The starting design is a 64-residue minibinder with three helices, modelled against 2-hydroxychromene-2-carboxylate isomerase from an Acidobacteriota bacterium. It meets the target through its second helix, its third helix and the loop between them. Nothing here is measured: structures and outcomes alike are computed predictions.

Target sequence: MIQVPFYFDFISPYSWLALTQAPKMSARLGIRWELRPVVYAKLLEAHGLLGPGEVPAKRKAMFADLLRCSHLLGQPFSGPPAHPFRSLQALRIACLFRKQDGALDLCLALANAAWAEGRDLTDMAVLAEVVAAQGLLAEGLEERLQEPDLKADLRALTDGALAAGVFGVPTFLHDGELFWGHDRMEHLEKRITGDLPPAGEQLKELQRLRRGTDRPSLPVKGK

Starting binder: MSEEEKFEESFENNYPEAADWFMEEEGLSEEEAREKAEKELREWAEDYKDEDFDFFKVYLLLLI

A model of the two together, with the target as the first chain:
């Protein structure tokens, strides 16, 4: 069975849209998602990337796009109480349960709580309620999320994403190729079915192109 | 350097852009924007205190 790494962060509404489409796509293709929750803020820091929040017009355009996408996909949108929001505890929950049956449904329920239901993912009562509603053990959840090994596991997932070249979420990894964005799930499907041929040698040639200029970037203080 | 001194240095490095964002997107006065930026940065710093990256550098750059 093909297993596809699926990198996401609940702070991303496009990760939410990808999660809404993931169950049907995996069932249709007979594949499994390998869930990899990551701390998107660390991807930004490591790459010195600018987000749409840096450019107000870009942020507005992306919200308009989000509303179009949610409508066309039939996904009710309510939006979280604030954006950006602190998604770290929700990511730790995804990490804690990611190897268990029902993990995909849990991740979808967490994303829906924020984006479809307008709930506060910084509220441990909300998080525990979502976990319990999925039939998963919510007892002692807050203490379990503070365990050093769990924090290290999420950190390792995020570092692994960086090592794989992931720079944004959602991202899917298949046969060494990154498919970045919920709107690239169609490309991923066609690559798996064979309706989209691999890029082949031309990709290697493009990767060897000399850069015509260097973009100024923020210093990255990775250590 | 104490943890409070580290916070104050990071806050001053990031405050002007955070305040501009709140003034522009929420219509806050400069005083209100500074208060909100400090409150949010302290809450995010507390949540991310055990992470191995500088969250202050990315607060303004954080994507959807």

On the binder's second helix, W44 rests against target P84, F85 and R86, D47 forms a salt bridge with that arginine, and Y48 lies against target R86 and L88. In the loop, binder D50, E51 and D52 pair with target K151, R92 and K42 respectively, while binder F53 covers target V39, A41, K42 and E45. The third helix brings V58 and L62 against target A41 and L44, and the binder's terminal I64 reaches target F63 and H83.

Trial 1 makes the mutations W44->K/D50->Q/V58->F, and the variant is predicted to bind far worse than the starting design. It cannot be placed reliably on the target, so we can reason only from the old contacts. Lysine puts a positive charge where tryptophan lay against target R86, glutamine gives up the charge that paired with target K151, and phenylalanine needs more room than valine beside target A41, L44 and E45. Any of these could be responsible.

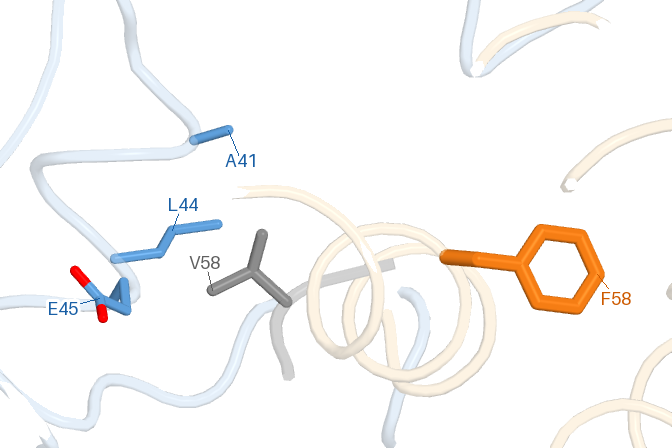
Binder V58->F, overlaid on the earlier pose, with the old side chain in gray, the new one in orange and target A41, L44 and E45 in blue. In every panel, a dashed line is a polar contact in that particular model; only those that persist from model to model count as bonds in the text.

Trial 2 tries W44->F/Y48->N/L61->H on the starting design, with a strongly negative predicted effect. Again no dependable pose emerges. Both binder aromatics around target R86 are replaced by smaller residues, and the leucine that touched target L50 becomes more polar. Lost packing is a plausible cause, though the mutations cannot be judged separately.

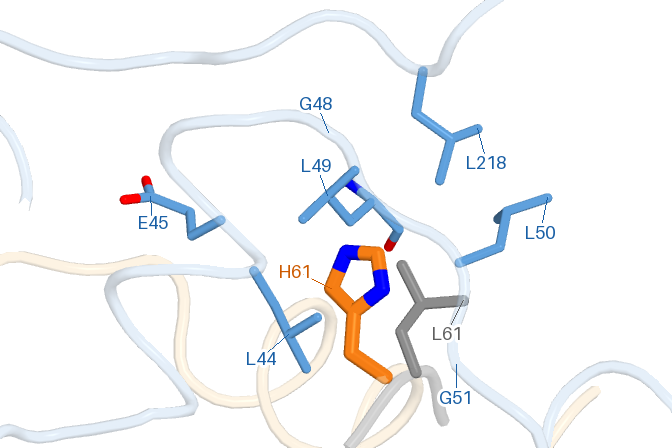
Binder L61->H, overlaid on the earlier pose, near target L44, E45, L49 and L50.

In trial 3, D47->P/E51->K/D52->T/D54->G is predicted to be highly deleterious, and the binder's position becomes uncertain. Four acidic side chains disappear, three of which paired with target R86, R92 and K42. The new lysine may repel target R92, and proline, which lacks a backbone NH, may disturb the second helix.

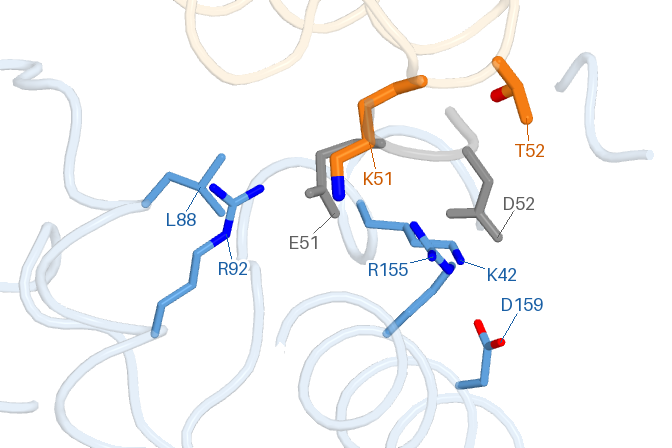
Binder E51->K/D52->T, overlaid on the earlier pose, with target K42, L88, R92, R155 and D159.

Trial 4, E24->V/W44->P, is also predicted to bind much worse. Binder E24, on the first helix, has no consistent target contact, so suspicion falls on position 44, where proline removes the ring lying on target P84, F85 and R86 and may bend the helix. Without a trustworthy pose, that remains an inference.

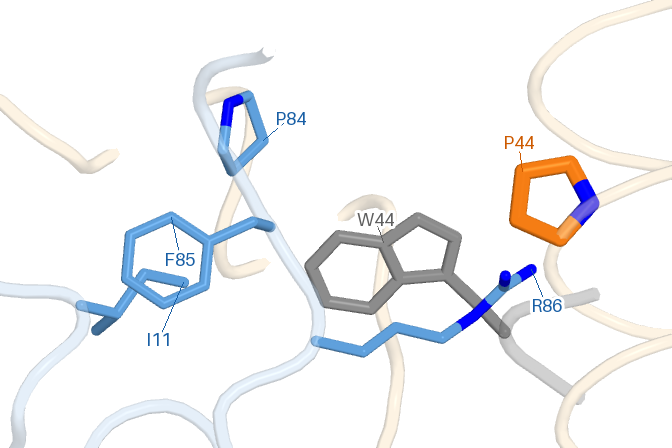
Binder W44->P beside target I11, P84, F85 and R86.

Trial 5 introduces F53->I/L62->A, which is predicted to be about neutral. Binder I53 keeps the contacts with target V39, A41 and K42 but no longer reaches E45. Alanine at binder position 62 only grazes the surface, where leucine sat against target A41, L44 and P84. Binder D52 also trades its salt bridge to target K42 for a backbone hydrogen bond. The contacts do not explain why the lost packing costs so little. The starting design remains the best design so far.

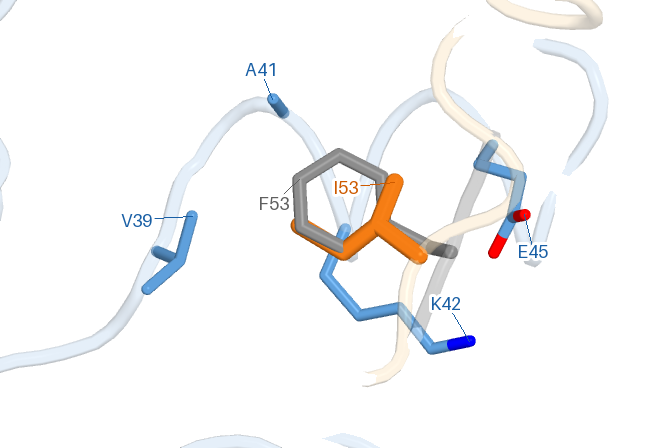
Binder F53->I with target V39, A41, K42 and E45.

Trial 6 combines Y15->A/D47->E/F53->I/I64->Q and is predicted to bind better. Binder E47, one methylene longer than aspartate, keeps the salt bridge to target R86 and adds a hydrogen bond to target Q89. Its neighbour Y48 gains hydrogen bonds to the target backbone at S87 and L88. Binder I53 sits on target A41 and K42, and binder position 64 leaves target F63 and H83 to brush V55 and R59. Binder position 15 has no steady contact in either form. The richer hydrogen bonding may account for the gain, but no mutation is isolated. All four are carried forward.

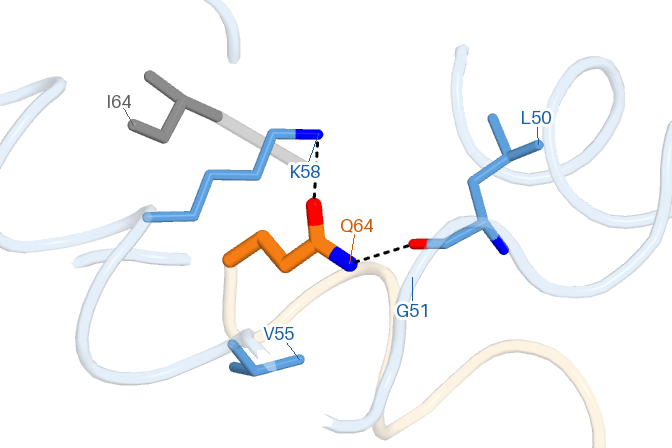
Binder I64->Q, with the old binder overlaid on the new pose, near target L50, G51, V55 and K58.

Trial 7 adds F56->P/L61->M, and the predicted effect is positive. Binder M61 touches target L44 and L49, as the leucine did in the best design so far, and binder position 56 still makes no lasting contact. The differences appear nearby: binder V58 shifts from target L44 to A41, and binder L62 gains target Y40. Proline is often tolerated near the start of a helix, and the pair may slightly reseat the third helix. Both mutations are kept.

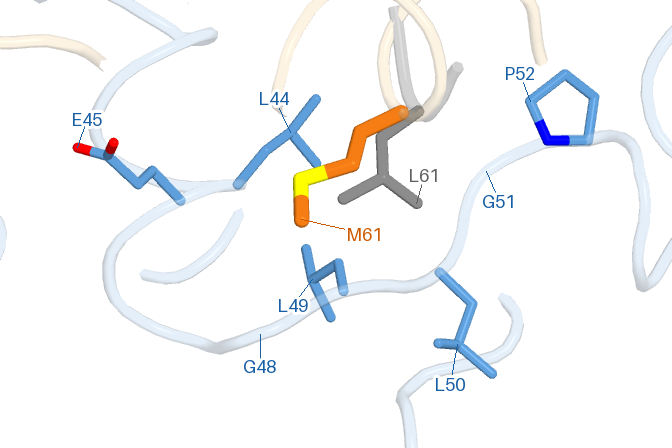
Binder L61->M among target L44, E45, L49 and L50.

Trial 8 is the single mutation F55->M, predicted to be beneficial. The phenylalanine lay against target A41, whereas methionine hardly reaches it. The gain belongs to this mutation, yet a lighter contact does not explain it. Perhaps a flexible side chain is easier to accommodate here than a rigid ring. M55 joins the best design so far.

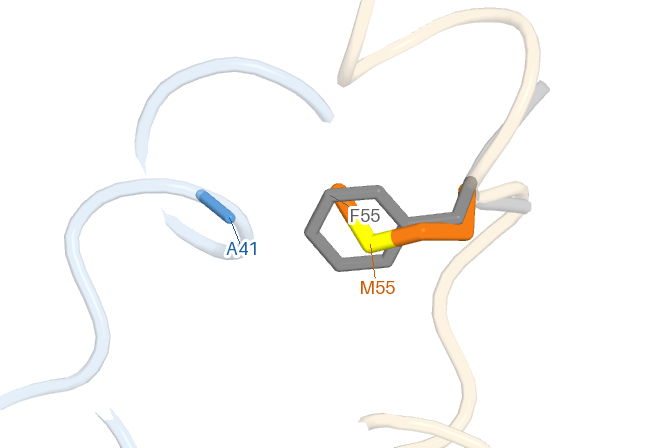
Binder F55->M next to target A41.

With S2->T/E17->K/E43->I, trial 9 is predicted to bind better. Binder positions 2 and 17 make no steady target contact before or after. At binder position 43, a salt bridge to target R86 gives way to isoleucine packing on the same residue. Arginine offers a hydrocarbon stem as well as a charged tip, and with binder E47 already supplying a counter-charge, a nonpolar neighbour may suit it better than another acid. The other two mutations could also contribute, and all three are retained.

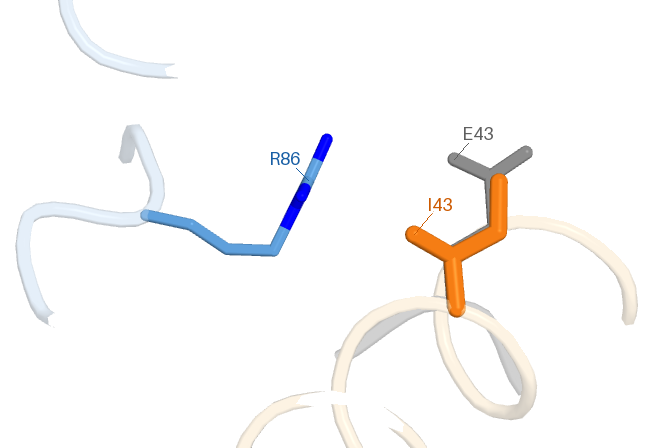
Binder E43->I next to target R86.

Trial 10 makes D50->L alone, and the predicted effect is strongly negative. The aspartate formed a salt bridge with target K151 and a backbone hydrogen bond with target R155. With leucine, no reliable pose is found. Losing the charge pair is the likely cause, although aspartate may also help shape the loop. The mutation is discarded.

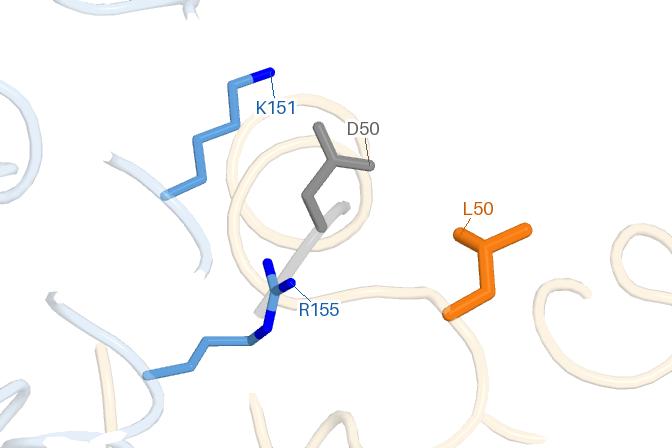
Binder D50->L, overlaid on the earlier pose, with target K151 and R155.

In trial 11, the V58->Y variant is predicted to bind far worse than the best design so far. Valine sat against target A41 and E45, while tyrosine contacts target L44 and E45. A new backbone hydrogen bond between binder L63 and target R59 does not compensate. The ring may be too large for the third helix to sit as before, which would also fit the phenylalanine in trial 1. Valine stays.

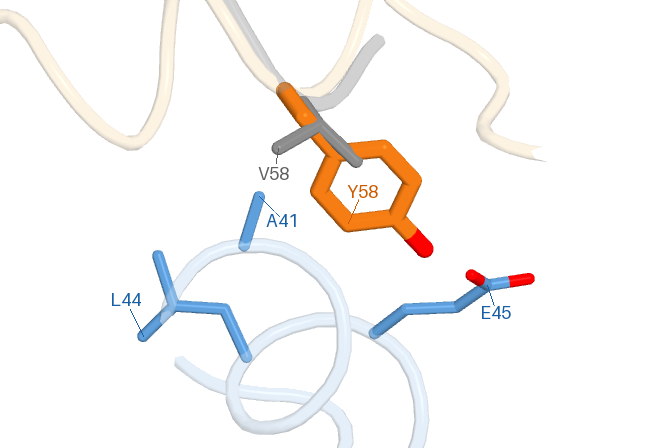
Binder V58->Y against target A41, L44 and E45.

Trial 12 brings D50->N/M55->L/L62->Q, predicted to be severely deleterious. Asparagine resembles aspartate in shape but is uncharged: the salt bridge to target K151 vanishes, and only a faint contact with target R155 remains. Binder L55 loses the slight touch on target A41. Binder Q62 keeps target P84 but gives up I11, Y40 and L44, a nonpolar patch poorly suited to an amide. Trial 10 makes position 50 a strong suspect, though the cost may be shared. None of these is kept.

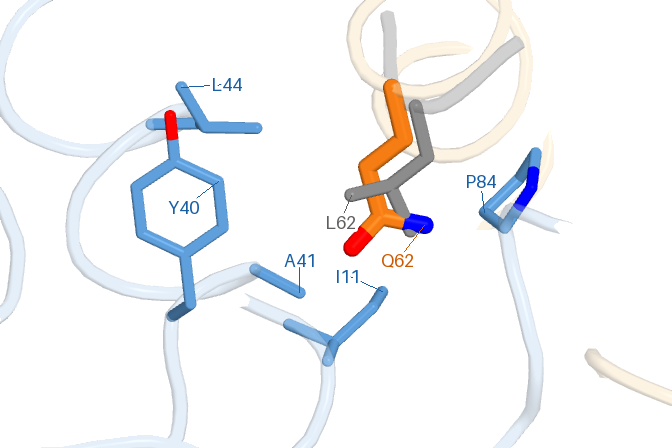
Binder L62->Q with target I11, Y40, A41, L44 and P84.

For trial 13, D52->F/L63->T, the predicted effect is negative. Binder F52 retains the backbone hydrogen bond to target K42 and leans on target R155, but cannot form the salt bridge. Binder T63 touches target P84, as leucine did. The lost charge pair may matter, although it also disappeared in trial 5 with no net cost, so the contacts leave the cause open. The best design so far is unchanged.

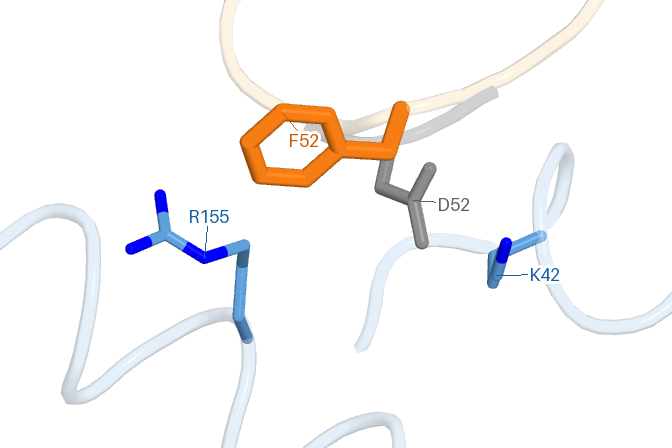
Binder D52->F with target K42 and R155.

Trial 14 tests Y48->I/I53->T/Q64->W and is predicted to bind much worse, with no well-defined placement on the target. Isoleucine lacks the ring and hydroxyl of the tyrosine, which lay on target R86 and L88 and hydrogen-bonded to the backbone of target S87. Threonine offers less nonpolar surface to target A41 and K42, and tryptophan adds bulk where glutamine only skimmed target R59. The tyrosine seems the most serious loss, but it is not tested alone. The set is dropped.

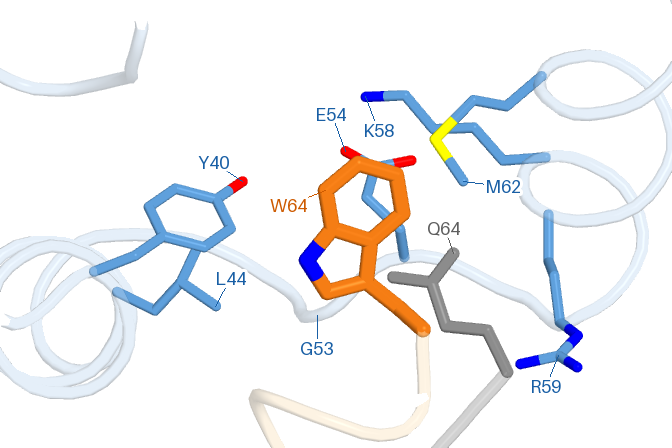
Binder Q64->W near target Y40, L44, E54, K58 and R59.

In trial 15, W44->T/D52->E is predicted to be strongly deleterious. Threonine still touches target R86 but loses P84 and F85, suggesting that a broad side chain is needed to span this loop. Binder E52 keeps the backbone hydrogen bond to target K42 but loses the salt bridge, despite its unchanged charge. A new salt bridge from binder E40 to target R86 and a hydrogen bond from binder Y48 to the backbone of target L88 do not make up the difference. Neither mutation is adopted.

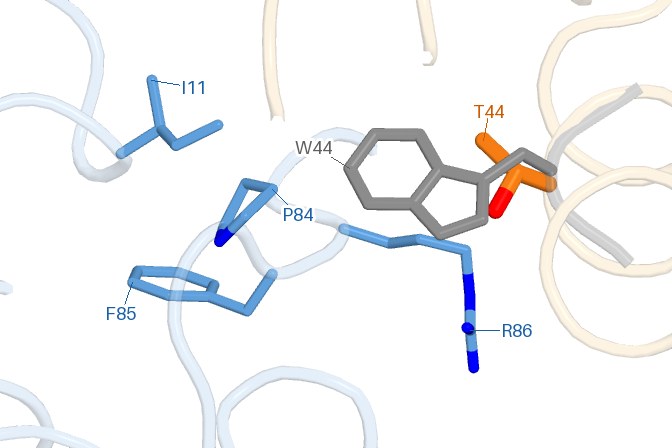
Binder W44->T beside target I11, P84, F85 and R86.

Trial 16 applies E25->L/Y48->R/D50->N/M61->K, with a large negative predicted effect and no pose that can be trusted. Binder E25 had no regular target contact, but each of the other mutations could plausibly do harm. Arginine brings a like charge toward target R86, asparagine removes the charged partner of target K151, and lysine places a charge where methionine met target L44. The variant is set aside.

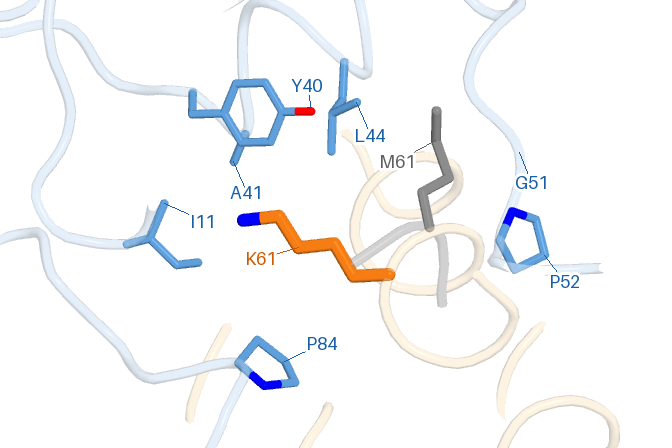
Binder M61->K, overlaid on the earlier pose, near target I11, Y40, L44 and P84.

Trial 17 makes Y59->Q/L62->M and is predicted to bind worse. Binder position 59 loses a glancing contact with target P84, while binder M62 keeps target L44 and P84 but loses I11 and Y40. Branched leucine may fit this patch better. Alanine was tolerated there in trial 5, however, so any such preference may depend on the contacts leucine has acquired since. Neither mutation is carried forward.

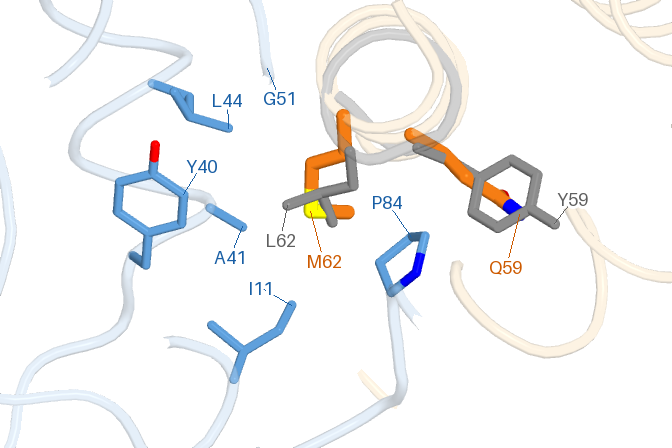
Binder Y59->Q/L62->M with target I11, Y40, A41, L44 and P84.

The best design overall is the one from trial 9, which is predicted to bind far better than the start. It carries S2->T/Y15->A/E17->K/E43->I/D47->E/F53->I/F55->M/F56->P/L61->M/I64->Q.

Final binder: MTEEEKFEESFENNAPKAADWFMEEEGLSEEEAREKAEKELRIWAEEYKDEDIDMPKVYLMLLQ

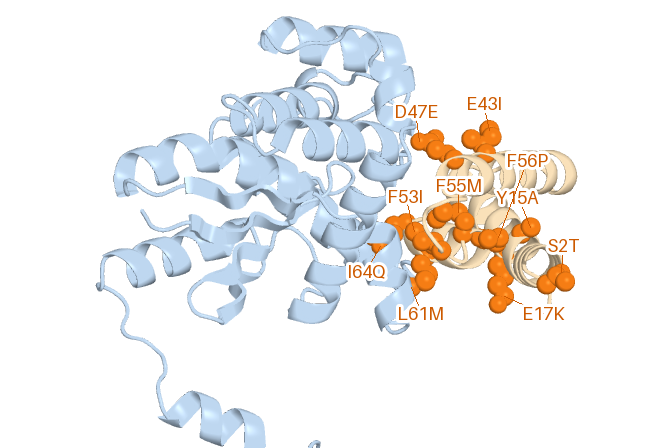
The whole final complex, with the target in pale blue, the binder in pale orange and the side chains that differ from the start as orange spheres.

Against this target, the predictions favor a binder that surrounds target R86 with both packing and charge. That means a broad tryptophan at binder position 44, extending over target P84 and F85, and a tyrosine at binder position 48 that also hydrogen-bonds to the target backbone. Binder I43 and E47 complete the arrangement, though each arrived alongside other mutations.

In the binder's loop, the predictions favor acids facing target K151, R92 and K42. The evidence is clearest for binder D50, and comes only from combined mutations for E51 and D52. Beyond them, moderately sized nonpolar side chains fare best: binder I53 and a compact V58 against target A41, binder M55 in place of a ring, binder M61 on target L44, and binder L62 among target I11, Y40, L44 and P84.

The clearest things to avoid in the binder are a nonpolar replacement for D50 and a large aromatic at position 58. Less certainly, the predictions also disfavor shrinking W44, replacing Y48, putting polar side chains at positions 61 and 62, and bringing positive charge toward the target's basic residues.